The nanobody in this run covered a patch of an antitoxin from Actinomycetes made up of the end of one helix, the loop after it, some neighbouring strand and the face of a second helix. Acidic and basic side chains there lie among hydrophobic ones. Every structure here was a prediction, and every effect on binding was judged from those models rather than measured.

Target sequence: MTTESTYSIVEARARLGAIAREVSATREPVAITDHGQTIAILVSPADALELQEMRAQAAYRSRQARGESAGVPHDEAYRRVFGGDEA

Starting nanobody (VHH): QVQLVESGGGLVQAGGTLKLSCAASGSPIGGLRLAWYRQAPGKQRELVASITGLGRTYYADSVKGRFTISKDNAENTLYLRMNSLKPEDTAVYYCKATDIFDLSFDQYWGQGTQVTVSS

The predicted pose of the binder on its target:
């Protein structure tokens, strides 16, 4: 098992099979850099699936928060605007 | 920004039990990949156990059956229960969080807590 979380693209090319097997076994992601910039991230298939599931859950919750609350009755909104206590 | 603070380390005799805690602040842990690492003197830091946001766990072969990783989303805390401790478990134990939801994969580390197992 390695504690390395970052490899240059040159290092990754030389060691890709070993890095991929370790990412799969430990599920720890690894960044690949080129001239100090991250250009790719290797993740296990389990983490990729979980990311997809978490993003789907977040999208569902965001839609529920914005749009589909049990409605405030229209008559309550009407009373606030046009309430008949002004005779 | 996530901050992580470990506690629960100490001196224990071989065969003993310790429970480590990692209190998180700054973000709910339910969306984070969480892990315990350890580093013995003169050795590289190694993964001990991890738990995903959905609760799936991984253990290094050296600790399987002895250690249990768990979390409490309501208390925003990660745990490591260590049973049947051995002298080779002596190390500084670190809590790590990774935000895998964000493609930057930001990583956060605690300060570490010392575990010493005497024979």
């Amino acid at each position: 098992m390695t504690t390395e979380s970052t490899y240059s693209i040159v290092e990754a090319r030389a060691r890709l099979g070993a890095i991929a097997r370790e990412v799969s076994a430990t599920r720890e992601p690894v960044a690949i850099t080129d001239h100090g910039q991250t250009i790719a991230i290797l993740v296990s298939p389990a983490d990729a699936l979980e990311l997809q599931e978490m993003r789907a859950q977040a999208a569902y919750r965001s839609r529920q928060a914005r749009g589909e609350s049990a409605g405030v009755p229209h008559d309550e909104a009407y009373r606030r605007v046009f309430g008949g206590d002004e005779a | 920004q996530v901050q992580l603070v470990e506690s629960g380390g100490g001196l224990v005799q071989a065969g003993g039990t310790l429970k480590l805690s990692c209190a998180a602040s700054g973000s709910p842990i339910g969306g984070l990949r969480l892990a315990w690492y350890r580093q013995a003197p003169g050795k590289q830091r190694e993964l001990v156990a991890s738990i995903t946001g959905l609760g799936r766990t991984y253990y290094a072969d050296s600790v399987k059956g002895r250690f249990t990783i768990s979390k409490d989303n309501a208390e925003n805390t990660l745990y490591l229960r260590m049973n049947s401790l051995k002298p080779e478990d002596t190390a500084v134990y670190y809590c790590k969080a990774t935000d895998i939801f964000d493609l930057s994969f930001d990583q956060y580390w605690g300060q570490g807590t010392q575990v010493t197992v005497s024979s």

Residues are numbered sequentially along each chain, not by an antibody scheme. At the start, the binder's Arg33 in CDR1 paired with the target's Glu28 and Asp47, while its Tyr37 and Lys96 also held Glu28. CDR2 lay against the target's Thr26, Glu50 and Glu53. In CDR3, Phe101 rested on the second helix and Phe105 on the target's Pro29, Ile41 and Val43. Each mutant was built on the best design so far and compared with it.

The first mutant was G53P/L103G. Gly53, in CDR2, had made a backbone hydrogen bond to the target's Glu50, and Leu103, in CDR3, had packed on the target's Leu51. The pair was predicted to boost binding and was carried forward. Pro53 gave up the hydrogen bond, as a residue without an amide hydrogen would, but packed on the target's Met54, while Gly103 only grazed the target's Arg55. The ring may have added hydrophobic contact and stiffened the loop, although the two substitutions were not separated.

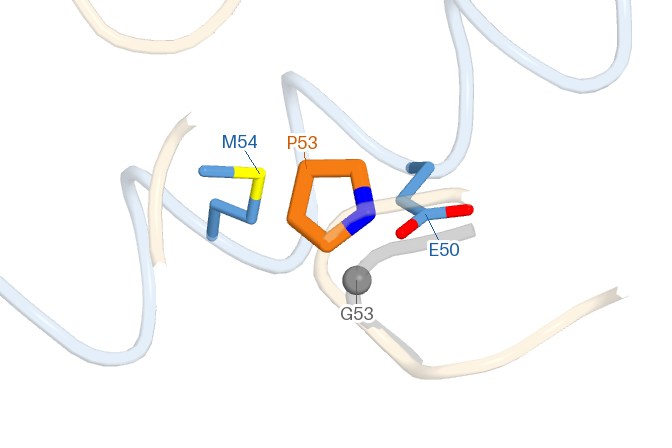
G53P near the target's Glu50 and Met54, with the old residue in gray, the new one in orange and target residues in blue. Throughout, dashed lines are the polar contacts of just the one model drawn; a bond that most other predictions lack is treated as absent in the text.

P53R/Y108L replaced that proline on the target's Met54, together with a CDR3 tyrosine that had no consistent contact with the target. Predicted affinity fell, and the mutant was dropped. The complex could not be modelled with confidence, so there were no trustworthy new contacts to explain the result.

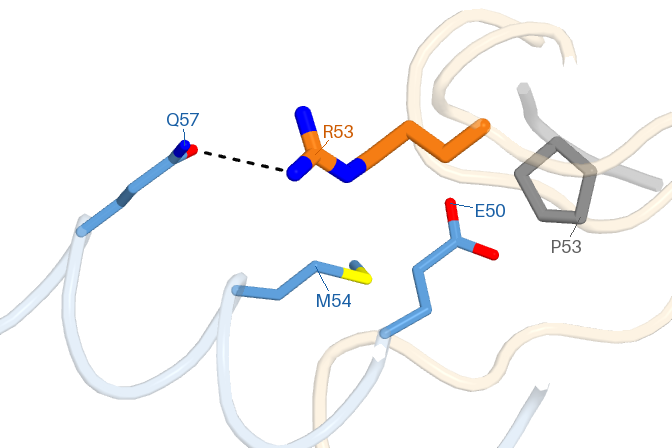
P53R with the target's Glu50, Met54 and Gln57.

In S50F/K96G, the CDR2 serine had only brushed the target's Thr26 and Glu28, whereas the CDR3 lysine had formed a salt bridge with Glu28. These substitutions were predicted to impair binding and were not kept. Phe50 packed on the target's Arg27, Gly96 made no lasting contact, and the nanobody shifted. It gained some packing elsewhere, but its Arg33 and Leu47 lost their hold on the target's Thr26. Either the added bulk or the missing salt bridge could have been responsible.

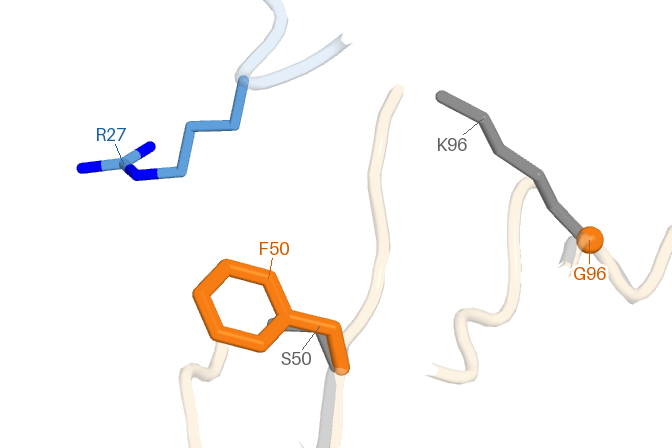
S50F/K96G and the target's Arg27, with the earlier binder superimposed on the new pose.

R33W/L54K changed two well-connected residues. Arg33 had hydrogen-bonded to the backbone of the target's Thr26 and Arg27, packed on Arg27 and Pro29, and formed salt bridges with Glu28 and Asp47. Leu54, in CDR2, had made a backbone hydrogen bond to the target's Glu50 and packed on Glu50, Glu53 and Met54. Predicted affinity rose sharply, making this the best design so far.

Trp33 packed against the target's Pro29, Asp47, Leu51 and Met54 and hydrogen-bonded to Asp47. Lys54 kept the backbone bond and added a salt bridge to the target's Glu53. The pose shifted, and the binder's Ser50 now hydrogen-bonded to the backbone of the target's Thr26. An indole probably suited this site because it can cover hydrophobic surface while still donating a hydrogen bond to a carboxylate, though this mutant could not apportion the gain.

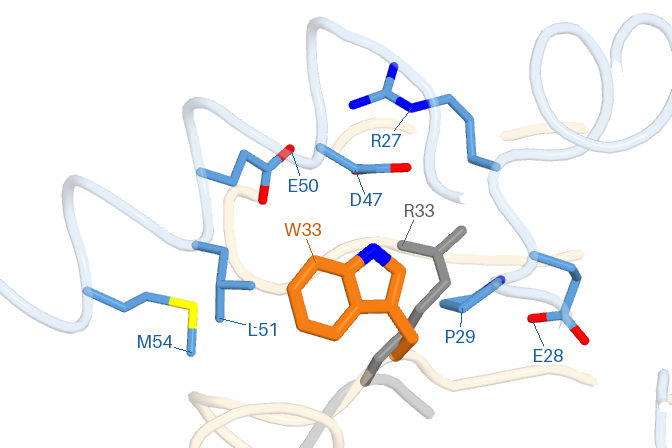
R33W among the target's Arg27, Glu28, Pro29, Asp47, Glu50, Leu51 and Met54.

Next came K54L/F101L. Lys54 had been paired with the target's Glu53, and Phe101 had covered the target's Met54, Arg55 and Ala58, with a backbone hydrogen bond to Arg55. The mutant was predicted to diminish binding greatly and was set aside. Leu54 still held the target's Glu50 but could not form the salt bridge, and Leu101 reached only Met54. Weakening two attachments to the same helix probably accounted for the size of the loss.

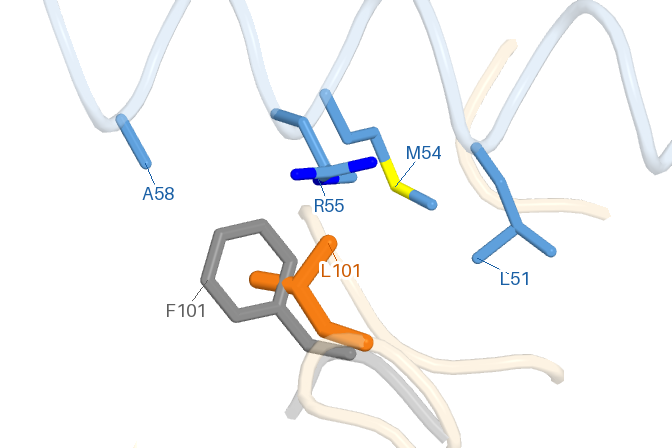
F101L with the target's Leu51, Met54, Arg55 and Ala58.

S50Q altered only the serine that hydrogen-bonded to the backbone of the target's Thr26 and packed on Glu28. Predicted affinity decreased, so serine stayed. Gln50 packed on the target's Arg27 and Glu28 but lost the hydrogen bond, and the binder's framework Leu47 came away from Glu28. Glutamine is also polar, but it seemed too long to place its donor where the serine hydroxyl had been.

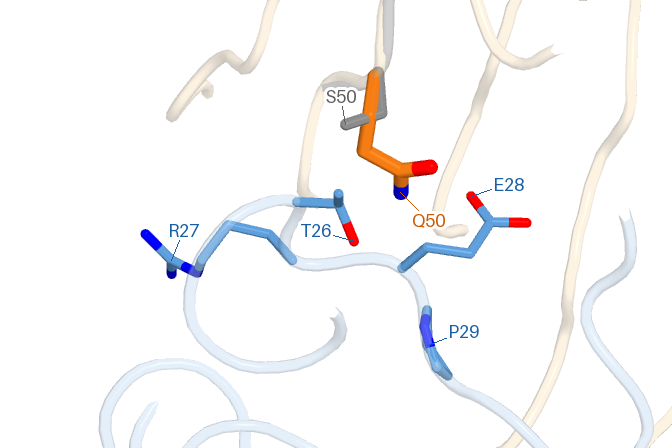
S50Q beside the target's Thr26, Arg27, Glu28 and Pro29, with the earlier binder superimposed on the new pose.

P53A/D102E involved the proline on the target's Met54 and a CDR3 aspartate at the fringe of the target's Arg55. There was a large fall in predicted affinity, and neither substitution was retained. Ala53 still packed on Met54, and Glu102 gained a hydrogen bond to the target's His74, so the contacts did not explain it. Loss of the proline's rigidity was one possibility, but the longer acid could not be ruled out.

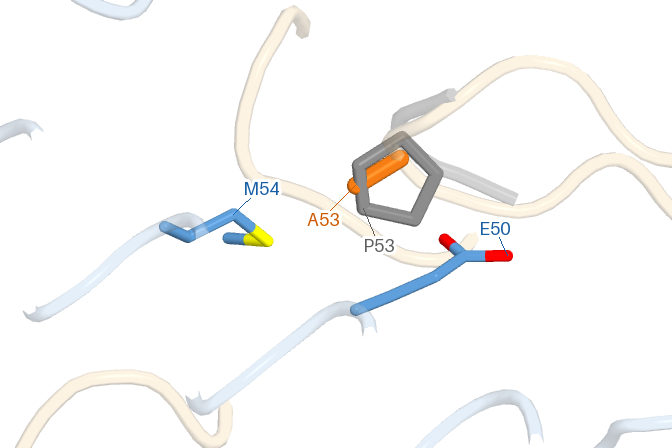
P53A near the target's Glu50 and Met54, with the earlier binder superimposed on the new pose.

K54L was then made alone, replacing the lysine that held the target's Glu50 and Glu53. It was predicted to impair binding, and lysine was kept. Leu54 preserved both the backbone bond and the packing on Glu50, leaving the salt bridge to Glu53 as the evident loss. This argued for a positive charge beside that acidic stretch of helix. It also suggested that F101L had contributed to the steeper fall of K54L/F101L.

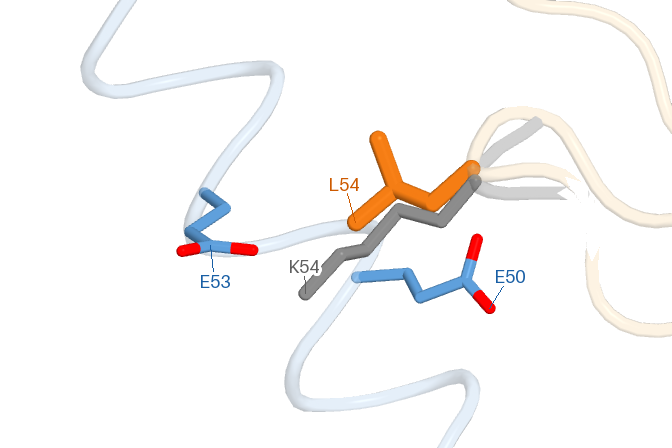
K54L with the target's Glu50 and Glu53.

S50R/K54R put arginine in place of both the serine bonded to the target's Thr26 and the lysine paired with the target's Glu53. Predicted affinity fell, and the pair was discarded. Arg54 reproduced the lysine's contacts. Arg50 formed salt bridges with the target's Glu28 and Asp47 and moved its hydrogen bond to the backbone of Arg27, but this brought two positive side chains close together. The binder's Leu47 and Thr98 also lost packing, making position 50 the likelier source of trouble.

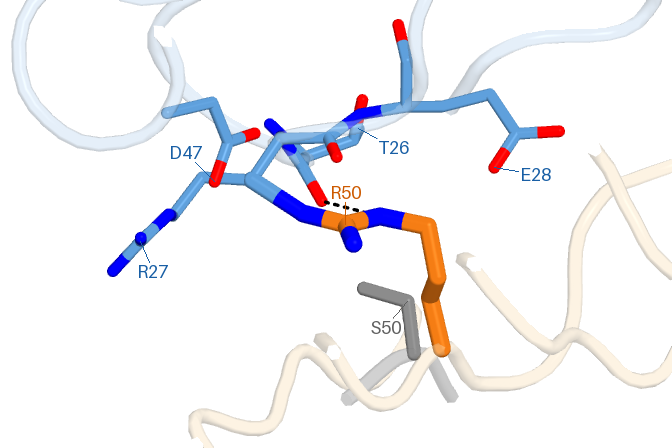
S50R with the target's Thr26, Arg27, Glu28 and Asp47.

In G31Y/I100K, the CDR1 glycine had scarcely reached the target's Met54, and the CDR3 isoleucine had packed on the target's Pro29, Ile41 and Leu51. The combination was predicted to diminish binding markedly and went no further. Tyr31 packed on the target's Met54 and Tyr78. Lys100 gained a salt bridge to Asp47 and a backbone bond to Arg55 but lost Ile41, and the binder's Trp33, Ser50 and Thr52 each lost packing on the target loop. A charge in that hydrophobic cluster may have been costly, or the tyrosine may have pushed its neighbours aside.

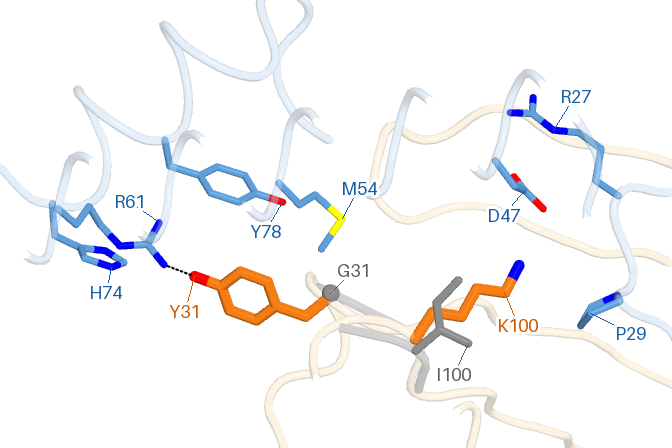
I100K and G31Y with the target's Arg27, Pro29, Asp47, Met54, Arg61, His74 and Tyr78, and the earlier binder superimposed on the new pose.

W33K/F105T exchanged two aromatics. Trp33 had bridged the target's Pro29 and the helix carrying Asp47, Leu51 and Met54, while Phe105 had lain across the target's Pro29, Val30, Ala31 and Ile41. Predicted affinity decreased steeply, and both aromatics stayed. Lys33 paired with the target's Glu28 and Asp47, much as the original arginine had, and Thr105 touched only the target's Thr38. The pose moved, and the binder's Ser50 lost its hydrogen bond. Salt bridges apparently could not make up for so much lost hydrophobic contact.

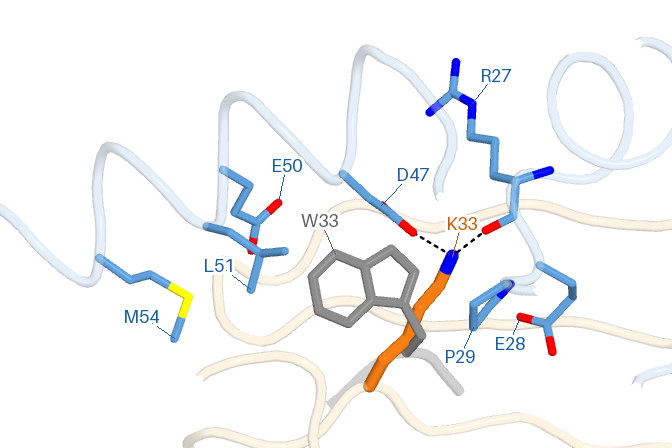
W33K among the target's Arg27, Glu28, Pro29, Asp47, Glu50, Leu51 and Met54.

Y58T replaced a CDR2 tyrosine that had packed on the target's Ala25 and Thr26. This substitution was predicted to improve binding, and the mutant became the best design so far. Thr58 hydrogen-bonded to the backbone of the target's Thr26 and packed on Thr26 and Arg27. Carbonyls at the end of a helix often lack partners, and a short hydroxyl side chain seemed better placed to supply one than the long tyrosine.

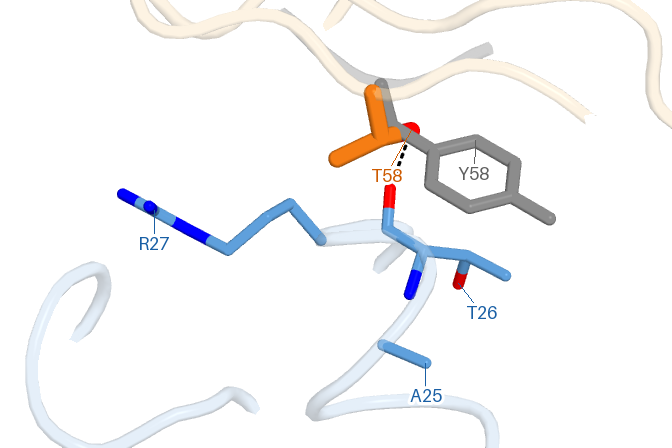
Y58T beside the target's Ala25, Thr26 and Arg27.

G31E/R56G changed Gly31, at the edge of the target's Met54, and the CDR2 residue Arg56, which had only skimmed the target's Arg27 and Glu50. Predicted affinity was essentially unchanged, and the mutant was not adopted. Glu31 packed on Met54, while Gly56 remained in marginal contact with Arg27. Both positions appeared peripheral, although opposing effects could have cancelled.

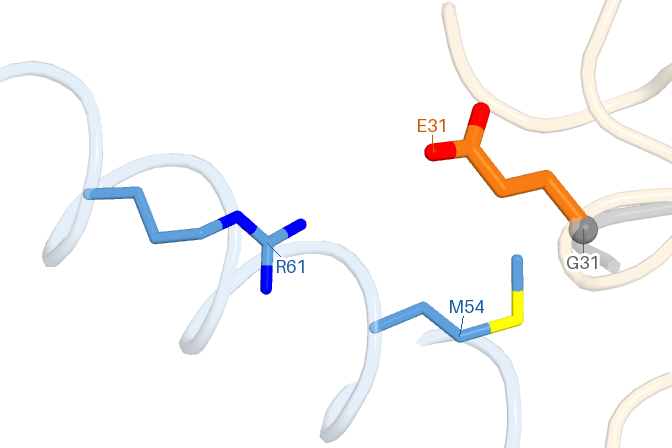
G31E with the target's Met54 and Arg61.

G30S/R56G combined the same change to the loosely engaged arginine with one at a CDR1 glycine that had no stable target contact. Again predicted affinity held about level, and the best design so far stood. Ser30 found no partner, and Gly56 hardly met the target's Arg27. Two neutral results suggested that the binder's Arg56 contributed little.

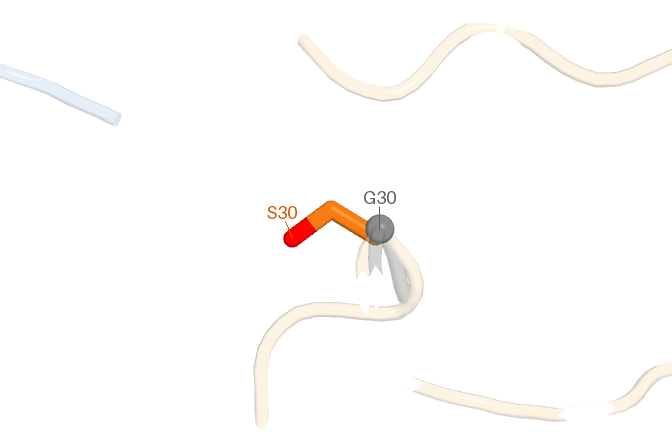
G30S, with no target residue near enough to be drawn.

S50R was next made by itself, removing the serine that held the target's Thr26 and Glu28. It was predicted to diminish binding and was not carried forward. Arg50 formed a salt bridge with the target's Asp47 and bonded to the backbone of Arg27, again close to that residue's positive charge. The binder's Thr58 lost its hydrogen bond and packing on Thr26, and Thr52 came off Arg27. As with glutamine, a long side chain here seemed to disturb its neighbours, in this case with charge repulsion as well.

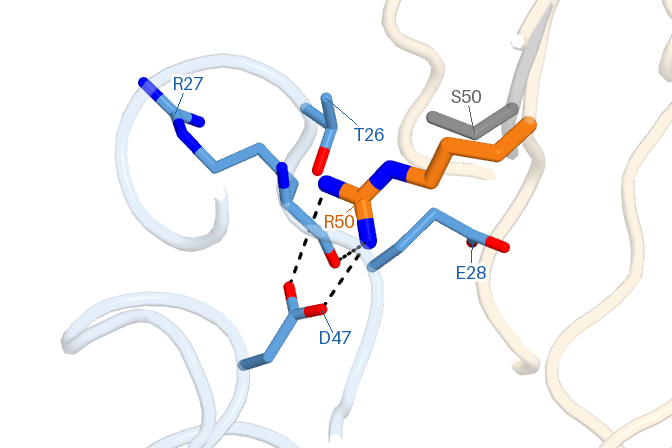
S50R with the target's Thr26, Arg27, Glu28 and Asp47.

S50T/F101L made conservative changes to the serine on the target's Thr26 and Glu28 and to the phenylalanine on the target's Met54, Arg55 and Ala58. Predicted affinity decreased, and the pair was dropped. Thr50 retained the serine's contacts. Leu101 held Met54 and Arg55 but, as before, fell short of Ala58. The smaller hydrophobic side chain was therefore the more plausible cause, though neither substitution was tested alone.

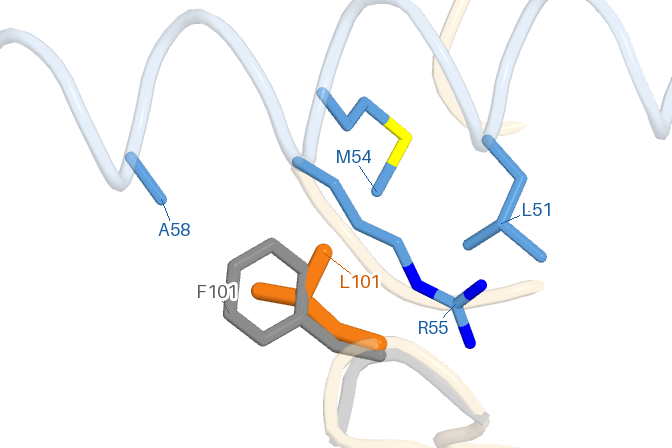
F101L with the target's Leu51, Met54, Arg55 and Ala58.

T98S/S104G trimmed two CDR3 residues, a threonine packed on the target's Pro29 and a serine in slight contact with the target's Ile41. The mutant was predicted to impair binding and was not kept. Ser98 and Gly104 made the same contacts as their predecessors, so the interface offered no clear explanation. A looser CDR3 was a possibility.

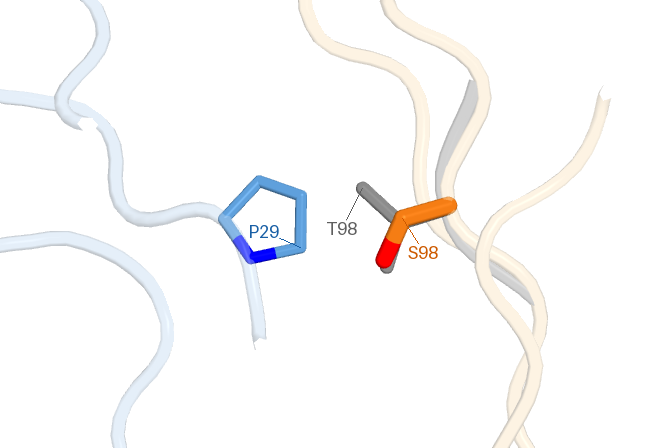
T98S beside the target's Pro29, with the earlier binder superimposed on the new pose.

The best design overall was thus the Y58T mutant, which carried R33W/G53P/L54K/Y58T/L103G relative to the start. Its interface was modelled with confidence, and its predicted affinity was far higher than that of the starting nanobody.

Final design: QVQLVESGGGLVQAGGTLKLSCAASGSPIGGLWLAWYRQAPGKQRELVASITPKGRTTYADSVKGRFTISKDNAENTLYLRMNSLKPEDTAVYYCKATDIFDGSFDQYWGQGTQVTVSS

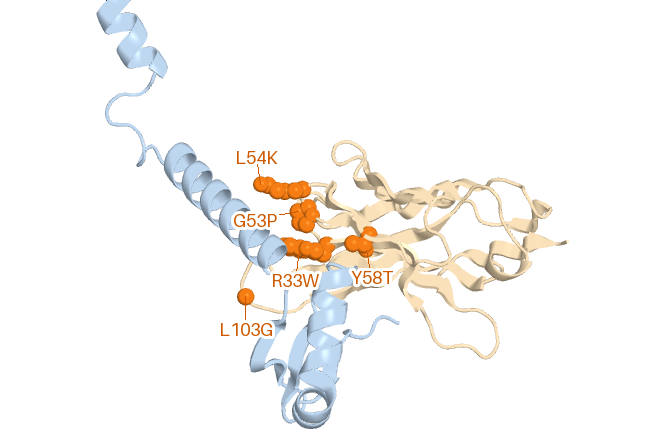
The whole final complex, with the target in pale blue, the binder in pale orange and the side chains that differ from the start as orange spheres.

For this target, the predictions favored a hydrophobic centre with well-placed polar groups around it. The centre was the binder's Trp33 between the target's Pro29 and the Asp47 to Met54 stretch of helix, Ile100 against the target's Pro29, Ile41 and Leu51, Phe101 reaching along the helix to Ala58, and Phe105 over the strands. Pro53 on the target's Met54 also belonged to the favored set, although support for all of these came from combined substitutions. Single substitutions supported a positive side chain at binder position 54, facing the target's Glu53, and small hydroxyl side chains at 50 and 58, bonded to the backbone of the target's Thr26. The binder's Tyr37 and Lys96 held the target's Glu28 in the final model, while positions 30, 31 and 56 tolerated some change. The predictions argued against long or bulky residues at 50, smaller side chains at 101 and 105, and trading hydrophobic packing at 33 or 100 for a charge, even when that charge made a new salt bridge.